The target is a 4Fe-4S ferredoxin from Eubacteriales.

Target sequence: MHYGMVIDLARCIGCTACTVACKTHNVTPKDIAWAQVLVEEKGKYPNSNIESTPVLCMHCQNAPCISACPTGASYRDDSGIVHIKKDKCIGCRACMVSCPYNARKFSFGDAQSYYPGKETTPLEKVQQTKFPKGVVSKCEFCYERLAEGLLPACVATCPAHARIFGDLDNPVSQVSILIAQKSGQPLHPQVGTKPSVYYLPR

Starting nanobody, numbered sequentially along the chain: EVQLVESGGGVVQPGGSLRLSCVASRIISSLSMMAWYRQTPGNQRDWLATINSEGETGYADSVKGRFTVSRDNAKNTVYLQMNSLRPEDTALYYCRDLRRAYWGQGTLVTVSS

Here is the predicted structure of the unmutated complex.
Amino acid sequence: MHYGMVIDLARCIGCTACTVACKTHNVTPKDIAWAQVLVEEKGKYPNSNIESTPVLCMHCQNAPCISACPTGASYRDDSGIVHIKKDKCIGCRACMVSCPYNARKFSFGDAQSYYPGKETTPLEKVQQTKFPKGVVSKCEFCYERLAEGLLPACVATCPAHARIFGDLDNPVSQVSILIAQKSGQPLHPQVGTKPSVYYLPR
Amino acid sequence: EVQLVESGGGVVQPGGSLRLSCVASRIISSLSMMAWYRQTPGNQRDWLATINSEGETGYADSVKGRFTVSRDNAKNTVYLQMNSLRPEDTALYYCRDLRRAYWGQGTLVTVSS
Repeated sequence: MHYGMVIDLARCIGCTACTVACKTHNVTPKDIAWAQVLVEEKGKYPNSNIESTPVLCMHCQNAPCISACPTGASYRDDSGIVHIKKDKCIGCRACMVSCPYNARKFSFGDAQSYYPGKETTPLEKVQQTKFPKGVVSKCEFCYERLAEGLLPACVATCPAHARIFGDLDNPVSQVSILIAQKSGQPLHPQVGTKPSVYYLPR
Repeated sequence: EVQLVESGGGVVQPGGSLRLSCVASRIISSLSMMAWYRQTPGNQRDWLATINSEGETGYADSVKGRFTVSRDNAKNTVYLQMNSLRPEDTALYYCRDLRRAYWGQGTLVTVSS
């Protein structure tokens, strides 16, 4: 088993539903987004085009963030998911610097209340527990949802059906077939991180 | 940067067989997914077969039962055994490492009498 994701850039409409679903499911602070949609304008007005690229942690098989971690807080499990043990994270941020995808985020502990000057909401209290000051966080491939037989939140929410999730080791899985048939490629393959997220070209 | 080199193409009569080889200039890392494709002039590359590091395989319906993909890890080589060849199998054949963006240069197979 090697969990991976295919993102079909020709189908992606740039709606950011994946960002919202990820924030809701993972209760990320106001200033932290694990799933992002990068928007780039190509060409010059009036012949310009808008290109949207959904990004998240690539759960790399040759992960520089793991190699950079001095405490072993960052590790990869047998299914290929890269994890962070919060109790071992010392906040050094070496993993953030080493990640070529900018997938790792840091909690400075200054996340503003949604209602300044008032008591924290129940959701904010859960959030404070999950995002303690001085630790790094990132996309977790929704491993808790996977354990329940559910797809990642960003996959389940996509209205364009641009995200496919499955077993990259199975040659007949939908993700493997799509990569083969539509020439799927990871971002920045030259850096040698061996990402588990593949993009189908426009 | 890593180059894949296909070989074993040639001219063969209908009903004949050929075995294609694909060798990396370096050892194929992870022994990951390797795939075979073919391309006729003016058309997109068609996926034919895939093999993973454990030797598990998948085939396109168009070649299932006639083509067999295999690998020899000691030789860092992936093979495509093509049997019962037909004129419509005439194409340029490529291999690809699906974990990386590497393509070979292709090897030409011509099926004609």

Every structure and binding outcome here is a computed prediction, with no experiment behind it.

How is binding affected by M to D at position 33 of the binder, in CDR1, together with T to D at position 57, in CDR2?

Result: Negatively, the prediction says. Both substitutions add negative charge, but neither version can be placed reliably on the target, so contacts offer no explanation. The starting design remains the parent, the best so far on which each round builds.

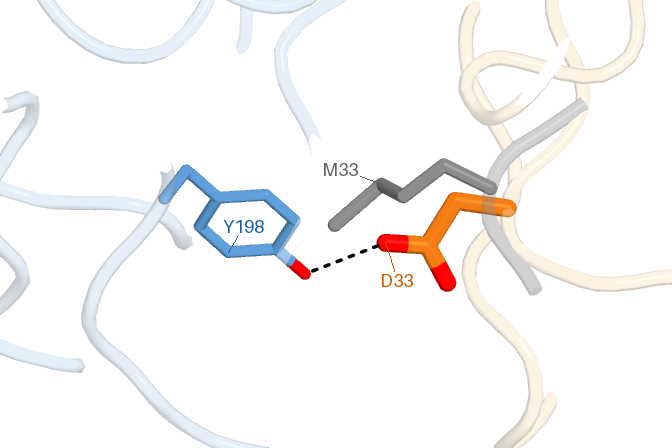
M to D at position 33 near target Y198, with the old binder overlaid on the new pose; old side chains are gray, new ones orange and target residues blue. Here and below, any dashes link polar atoms that lie close in one sampled model; only those that persist from model to model count as bonds in the text.

What happens to binding if we go with I to G at position 28 and S to R at position 30, both in CDR1?

Result: It is predicted to improve, and this becomes the parent. The binder now finds a defined position, yet neither new residue touches the target consistently. The benefit may be indirect, perhaps through loop shape, and cannot be assigned to either substitution.

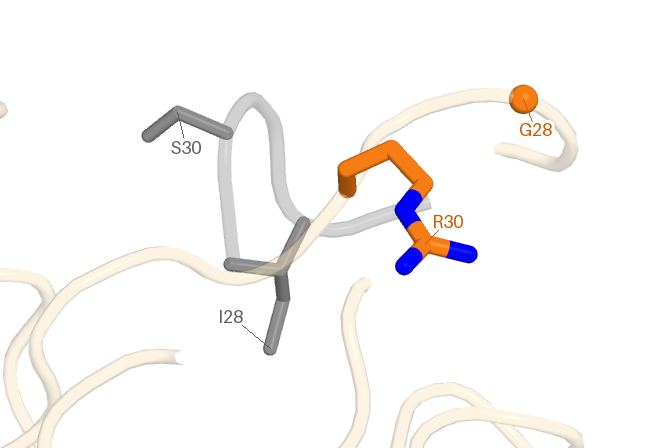
I to G at position 28 and S to R at position 30, with the old binder overlaid on the new pose and no target residue close enough to draw.

Where do G to T at position 58, in CDR2, and R to F at position 96, in CDR3, belong: stronger binder, weaker binder, or no change?

Result: A much weaker predicted binder, so the parent stays. G58 grazes target P171 and V172, while R96 hydrogen-bonds to the backbone of target G184. Phenylalanine's side chain cannot donate that bond, which may be why the variant has no dependable placement, though threonine could contribute.

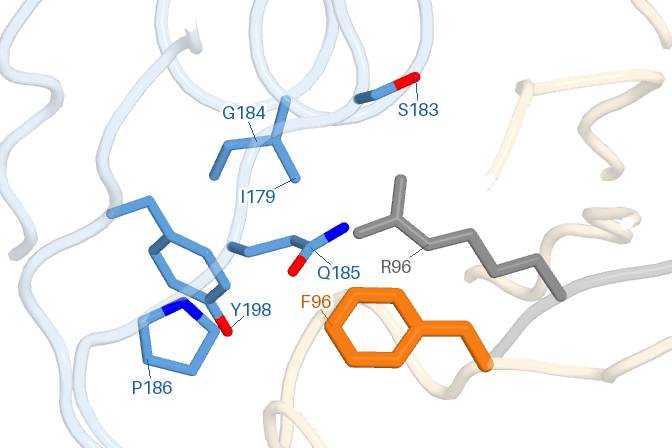
R to F at position 96, with target I179, S183 to P186 and Y198.

How would you rate L to H at position 98 with A to F at position 101, both in CDR3?

Result: Most likely very harmful to predicted binding, and we drop both. In the parent, L98 rests against target A180 and A101 against target P189, both helical residues. Rings may fit these small nonpolar contacts poorly, but the variant's position is too uncertain to tell.

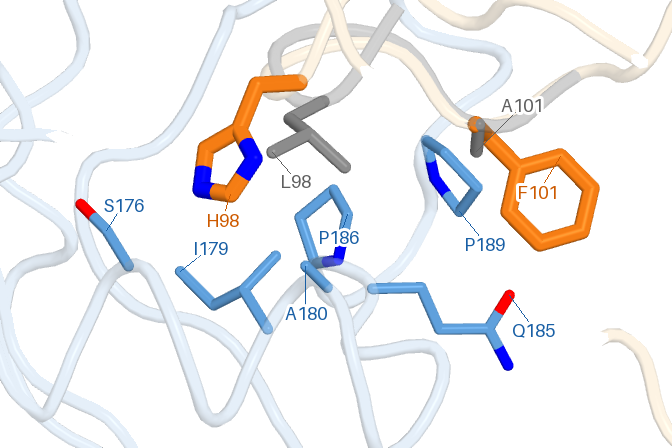
L to H at position 98 and A to F at position 101, with target residues including A180 and P189.

How is binding affected by R to K at position 99, in CDR3?

Result: Very negatively in the prediction, and arginine stays. R99 hydrogen-bonds to the backbone of target L168, whereas with lysine no clear binding arrangement emerges. Charge is preserved, so arginine's reach and broad, hydrogen-donating tip probably matter.

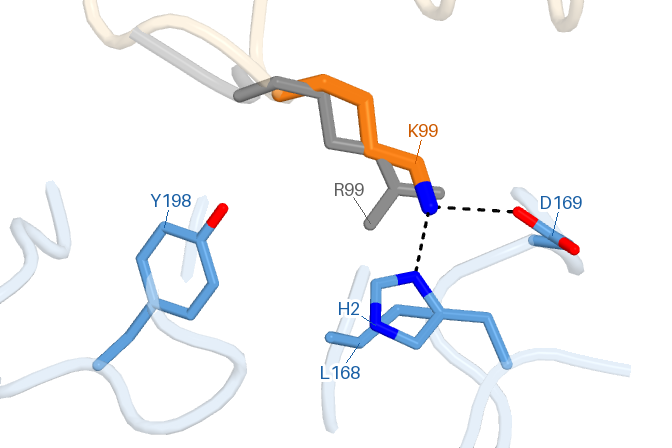
R to K at position 99, with target H2, L168, D169 and Y198.

What happens if we go with T to S at position 50, in CDR2, and L to Y at position 98?

Result: Predicted binding gets much weaker, and the parent stands. T50 lies against target P171, and L98 against target A180. Serine removes a methyl group and tyrosine adds bulk; either could account for the binder no longer settling into place.

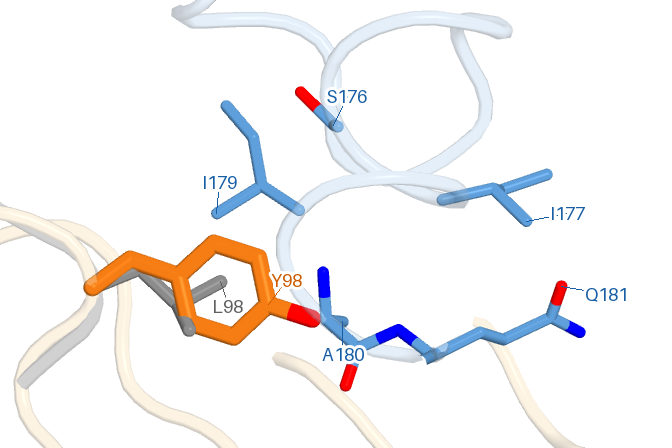
L to Y at position 98, overlaid on the earlier design's pose, with target S176, I177 and I179 to Q181.

Which bin suits S to E at position 32, in CDR1: stronger, weaker, or no change?

Result: A stronger predicted binder, and our new parent. Serine has no lasting contact with the target, while the longer, negatively charged glutamate forms a salt bridge with K194 in a target loop. That pairing is the likely source of the gain.

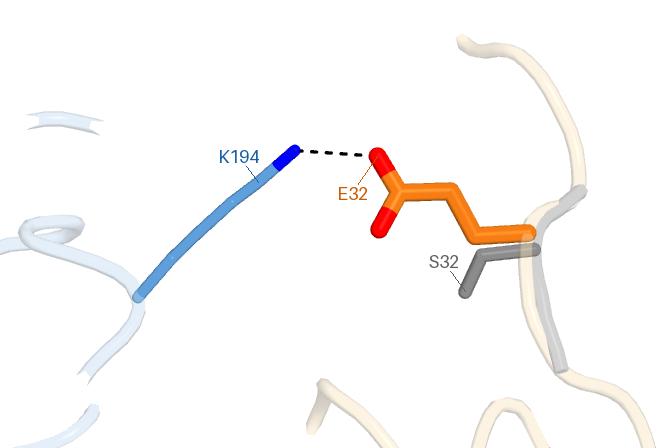
S to E at position 32, with target K194.

How would you rate L to V at position 98 with R to V at position 100, in CDR3?

Result: Very harmful to predicted binding, most likely, so neither is kept. V98 contacts target I179 as well as leucine's partner A180. V100 merely brushes target Q185, removing R100's like charge near target K194, and binder R99 gains packing against target Y198. But E32 loses its salt bridge and R96 its bond to target G184, which plausibly outweighs those gains.

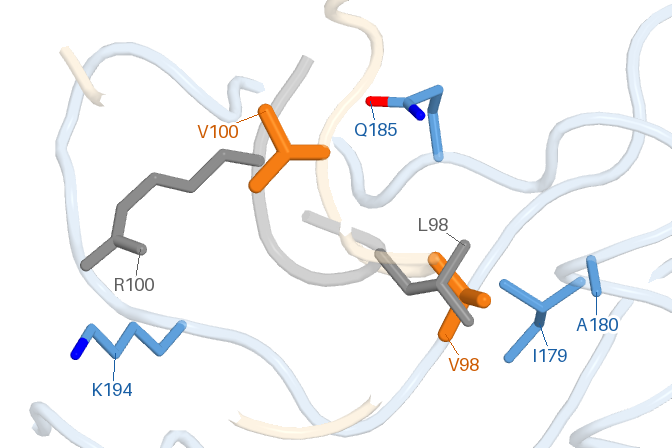
L to V at position 98 and R to V at position 100, with target I179, A180, Q185 and K194.

How is binding affected by S to I at position 29, in CDR1?

Result: Positively, by prediction, and we carry it forward. Neither residue holds a contact with the target. Elsewhere, R96 gains a hydrogen bond to the backbone of target I179, and R100's charge no longer crowds target K194. Isoleucine may subtly reposition the loops.

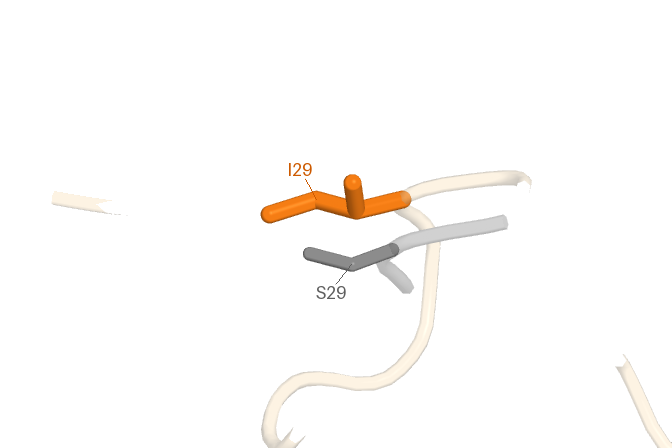
S to I at position 29, with no target residue close enough to draw.

What happens if we go with N to V at position 52, in CDR2?

Result: Binding is expected to weaken sharply, so we keep asparagine. N52 hydrogen-bonds to the backbone of target D169 and sits against P171 in the same loop. Valine's side chain cannot hydrogen-bond, a likely reason the modelled complex becomes unreliable.

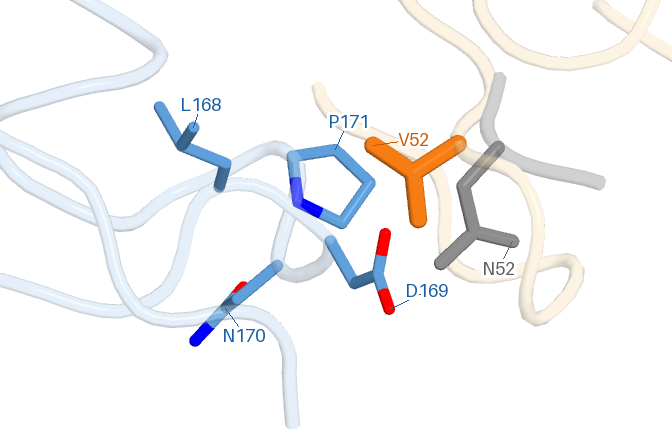
N to V at position 52, overlaid on the earlier design's pose, with target L168 to P171.

Where would you sort L to V at position 98 with A to L at position 101: stronger, weaker, or no change?

Result: Much weaker in the prediction, and the parent is retained. Here L98 only skims target I179, A180 and Y198, while A101 nestles against target Q185. The variant has no trustworthy placement. Position 101 may lack room, but both enlargements there accompany a substitution at 98, so the cause stays open.

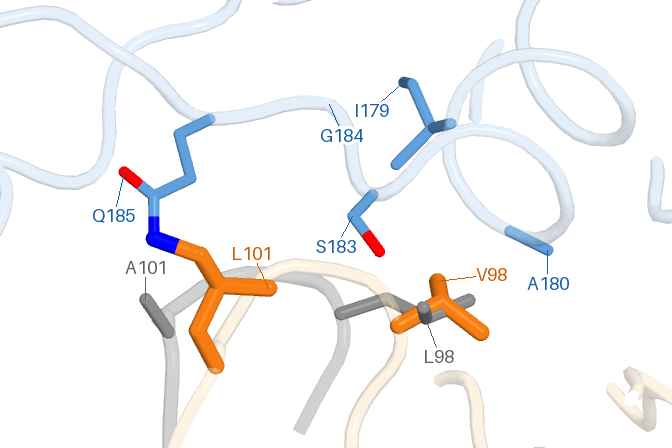
L to V at position 98 and A to L at position 101, with target I179, A180 and S183 to Q185.

How would you rate E to D at position 56 with G to A at position 58, both in CDR2?

Result: Most likely beneficial to predicted binding, and the pair enters the parent. D56 rests on target P171, as glutamate does. A58 packs against target P171 and V172, which glycine hardly reaches. A methyl group suits that nonpolar patch, though its effect cannot be separated from the aspartate's.

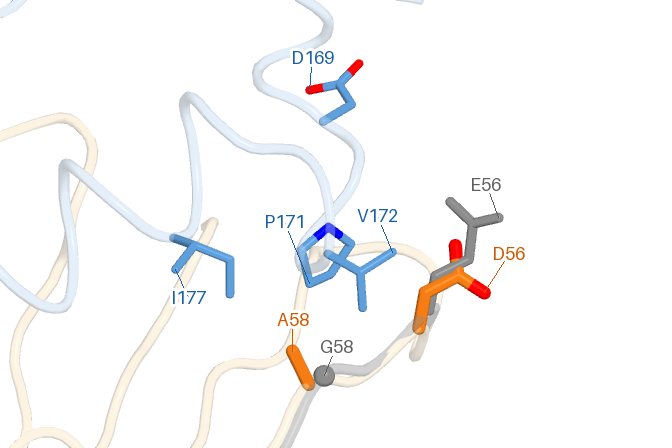
E to D at position 56 and G to A at position 58, with target D169, P171, V172 and I177.

How is binding affected by R to T at both positions 96 and 99?

Result: Very negatively, as modelled, and both arginines stay. In this parent, R96 bonds to the backbone of target I179 and G184, while R99 hydrogen-bonds to target H2 and forms a salt bridge with target D169. Short, neutral threonines probably cannot replace these links, and the binder's position becomes uncertain.

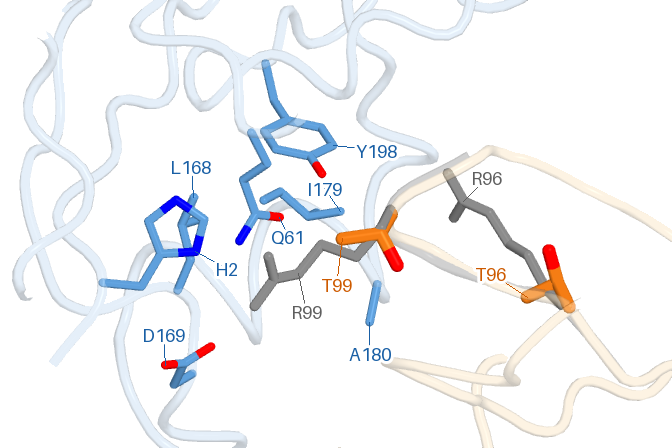
R to T at positions 96 and 99, overlaid on the earlier design's pose, with target residues including H2, D169 and I179.

What happens if we go with L to G at position 98 and R to Y at position 99?

Result: Predicted binding falls steeply, leaving the parent unchanged. L98's backbone hydrogen-bonds to Y198 on a target strand, and glycine might loosen that stretch of CDR3. Tyrosine lacks the charge R99 offers target D169. Either could explain why no convincing complex forms.

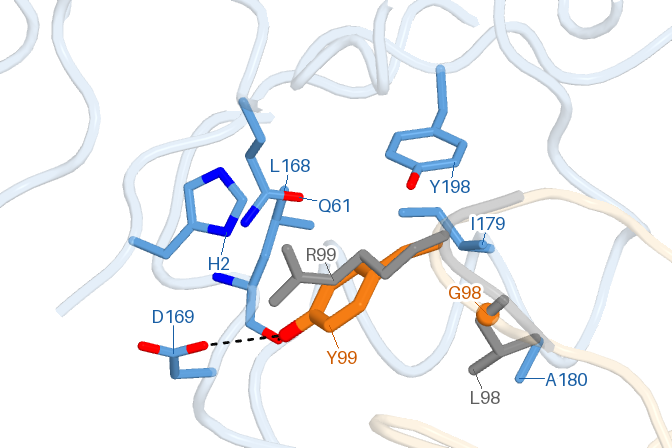
L to G at position 98 and R to Y at position 99, with target residues including H2, D169 and Y198.

Is R to N at position 96 a stronger binder, a weaker binder, or no change?

Result: A far weaker predicted binder, and it is set aside. R96's bonds to the backbone of target I179 and G184 disappear, and N96 keeps no regular contact. Asparagine can donate hydrogen bonds too, so arginine's length or charge seems necessary, consistent with the phenylalanine and threonine variants.

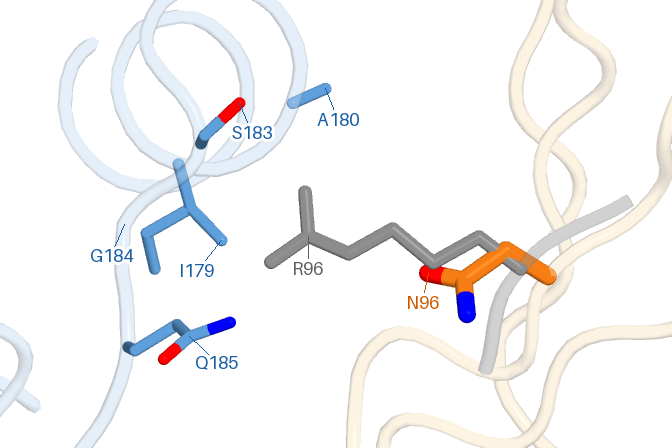
R to N at position 96, with target I179, A180 and S183 to Q185.

The best design comes from round 12 and carries G28, I29, R30, E32, D56 and A58. It is predicted to bind far better than the start, with a confidently modelled interface.

Final sequence: EVQLVESGGGVVQPGGSLRLSCVASRIGIRLEMMAWYRQTPGNQRDWLATINSEGDTAYADSVKGRFTVSRDNAKNTVYLQMNSLRPEDTALYYCRDLRRAYWGQGTLVTVSS

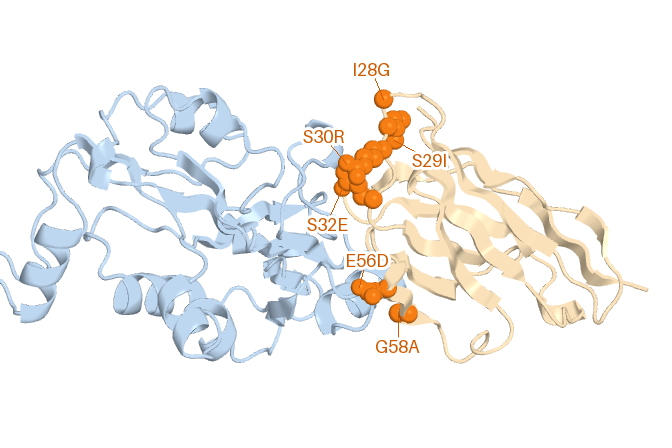
The whole final complex, with the target pale blue, the binder pale orange and side chains that differ from the start as orange spheres.

What does this target want from a binder? The predictions favor arginine at 96, reaching the backbone of target I179 and G184, and at 99, meeting target H2 and D169. They favor glutamate at 32 opposite target K194, and asparagine at 52 for the backbone of target D169.

Around target P171, the favored design packs M33, T50, N52, D56 and a small A58. Its framework aromatics Y37 and W47 cover the target helix around A180, with Y37 also bonding to that residue's backbone. L98's backbone bonds to target Y198, and R100 lies against target K194. G28, I29 and R30 appear to help indirectly, G28 and R30 being tested only together.

The predictions argue against replacing R96 or R99, even with lysine at 99, and against a nonpolar side chain at 52. Changing L98 or enlarging A101 also looks risky, although that evidence comes only from paired substitutions.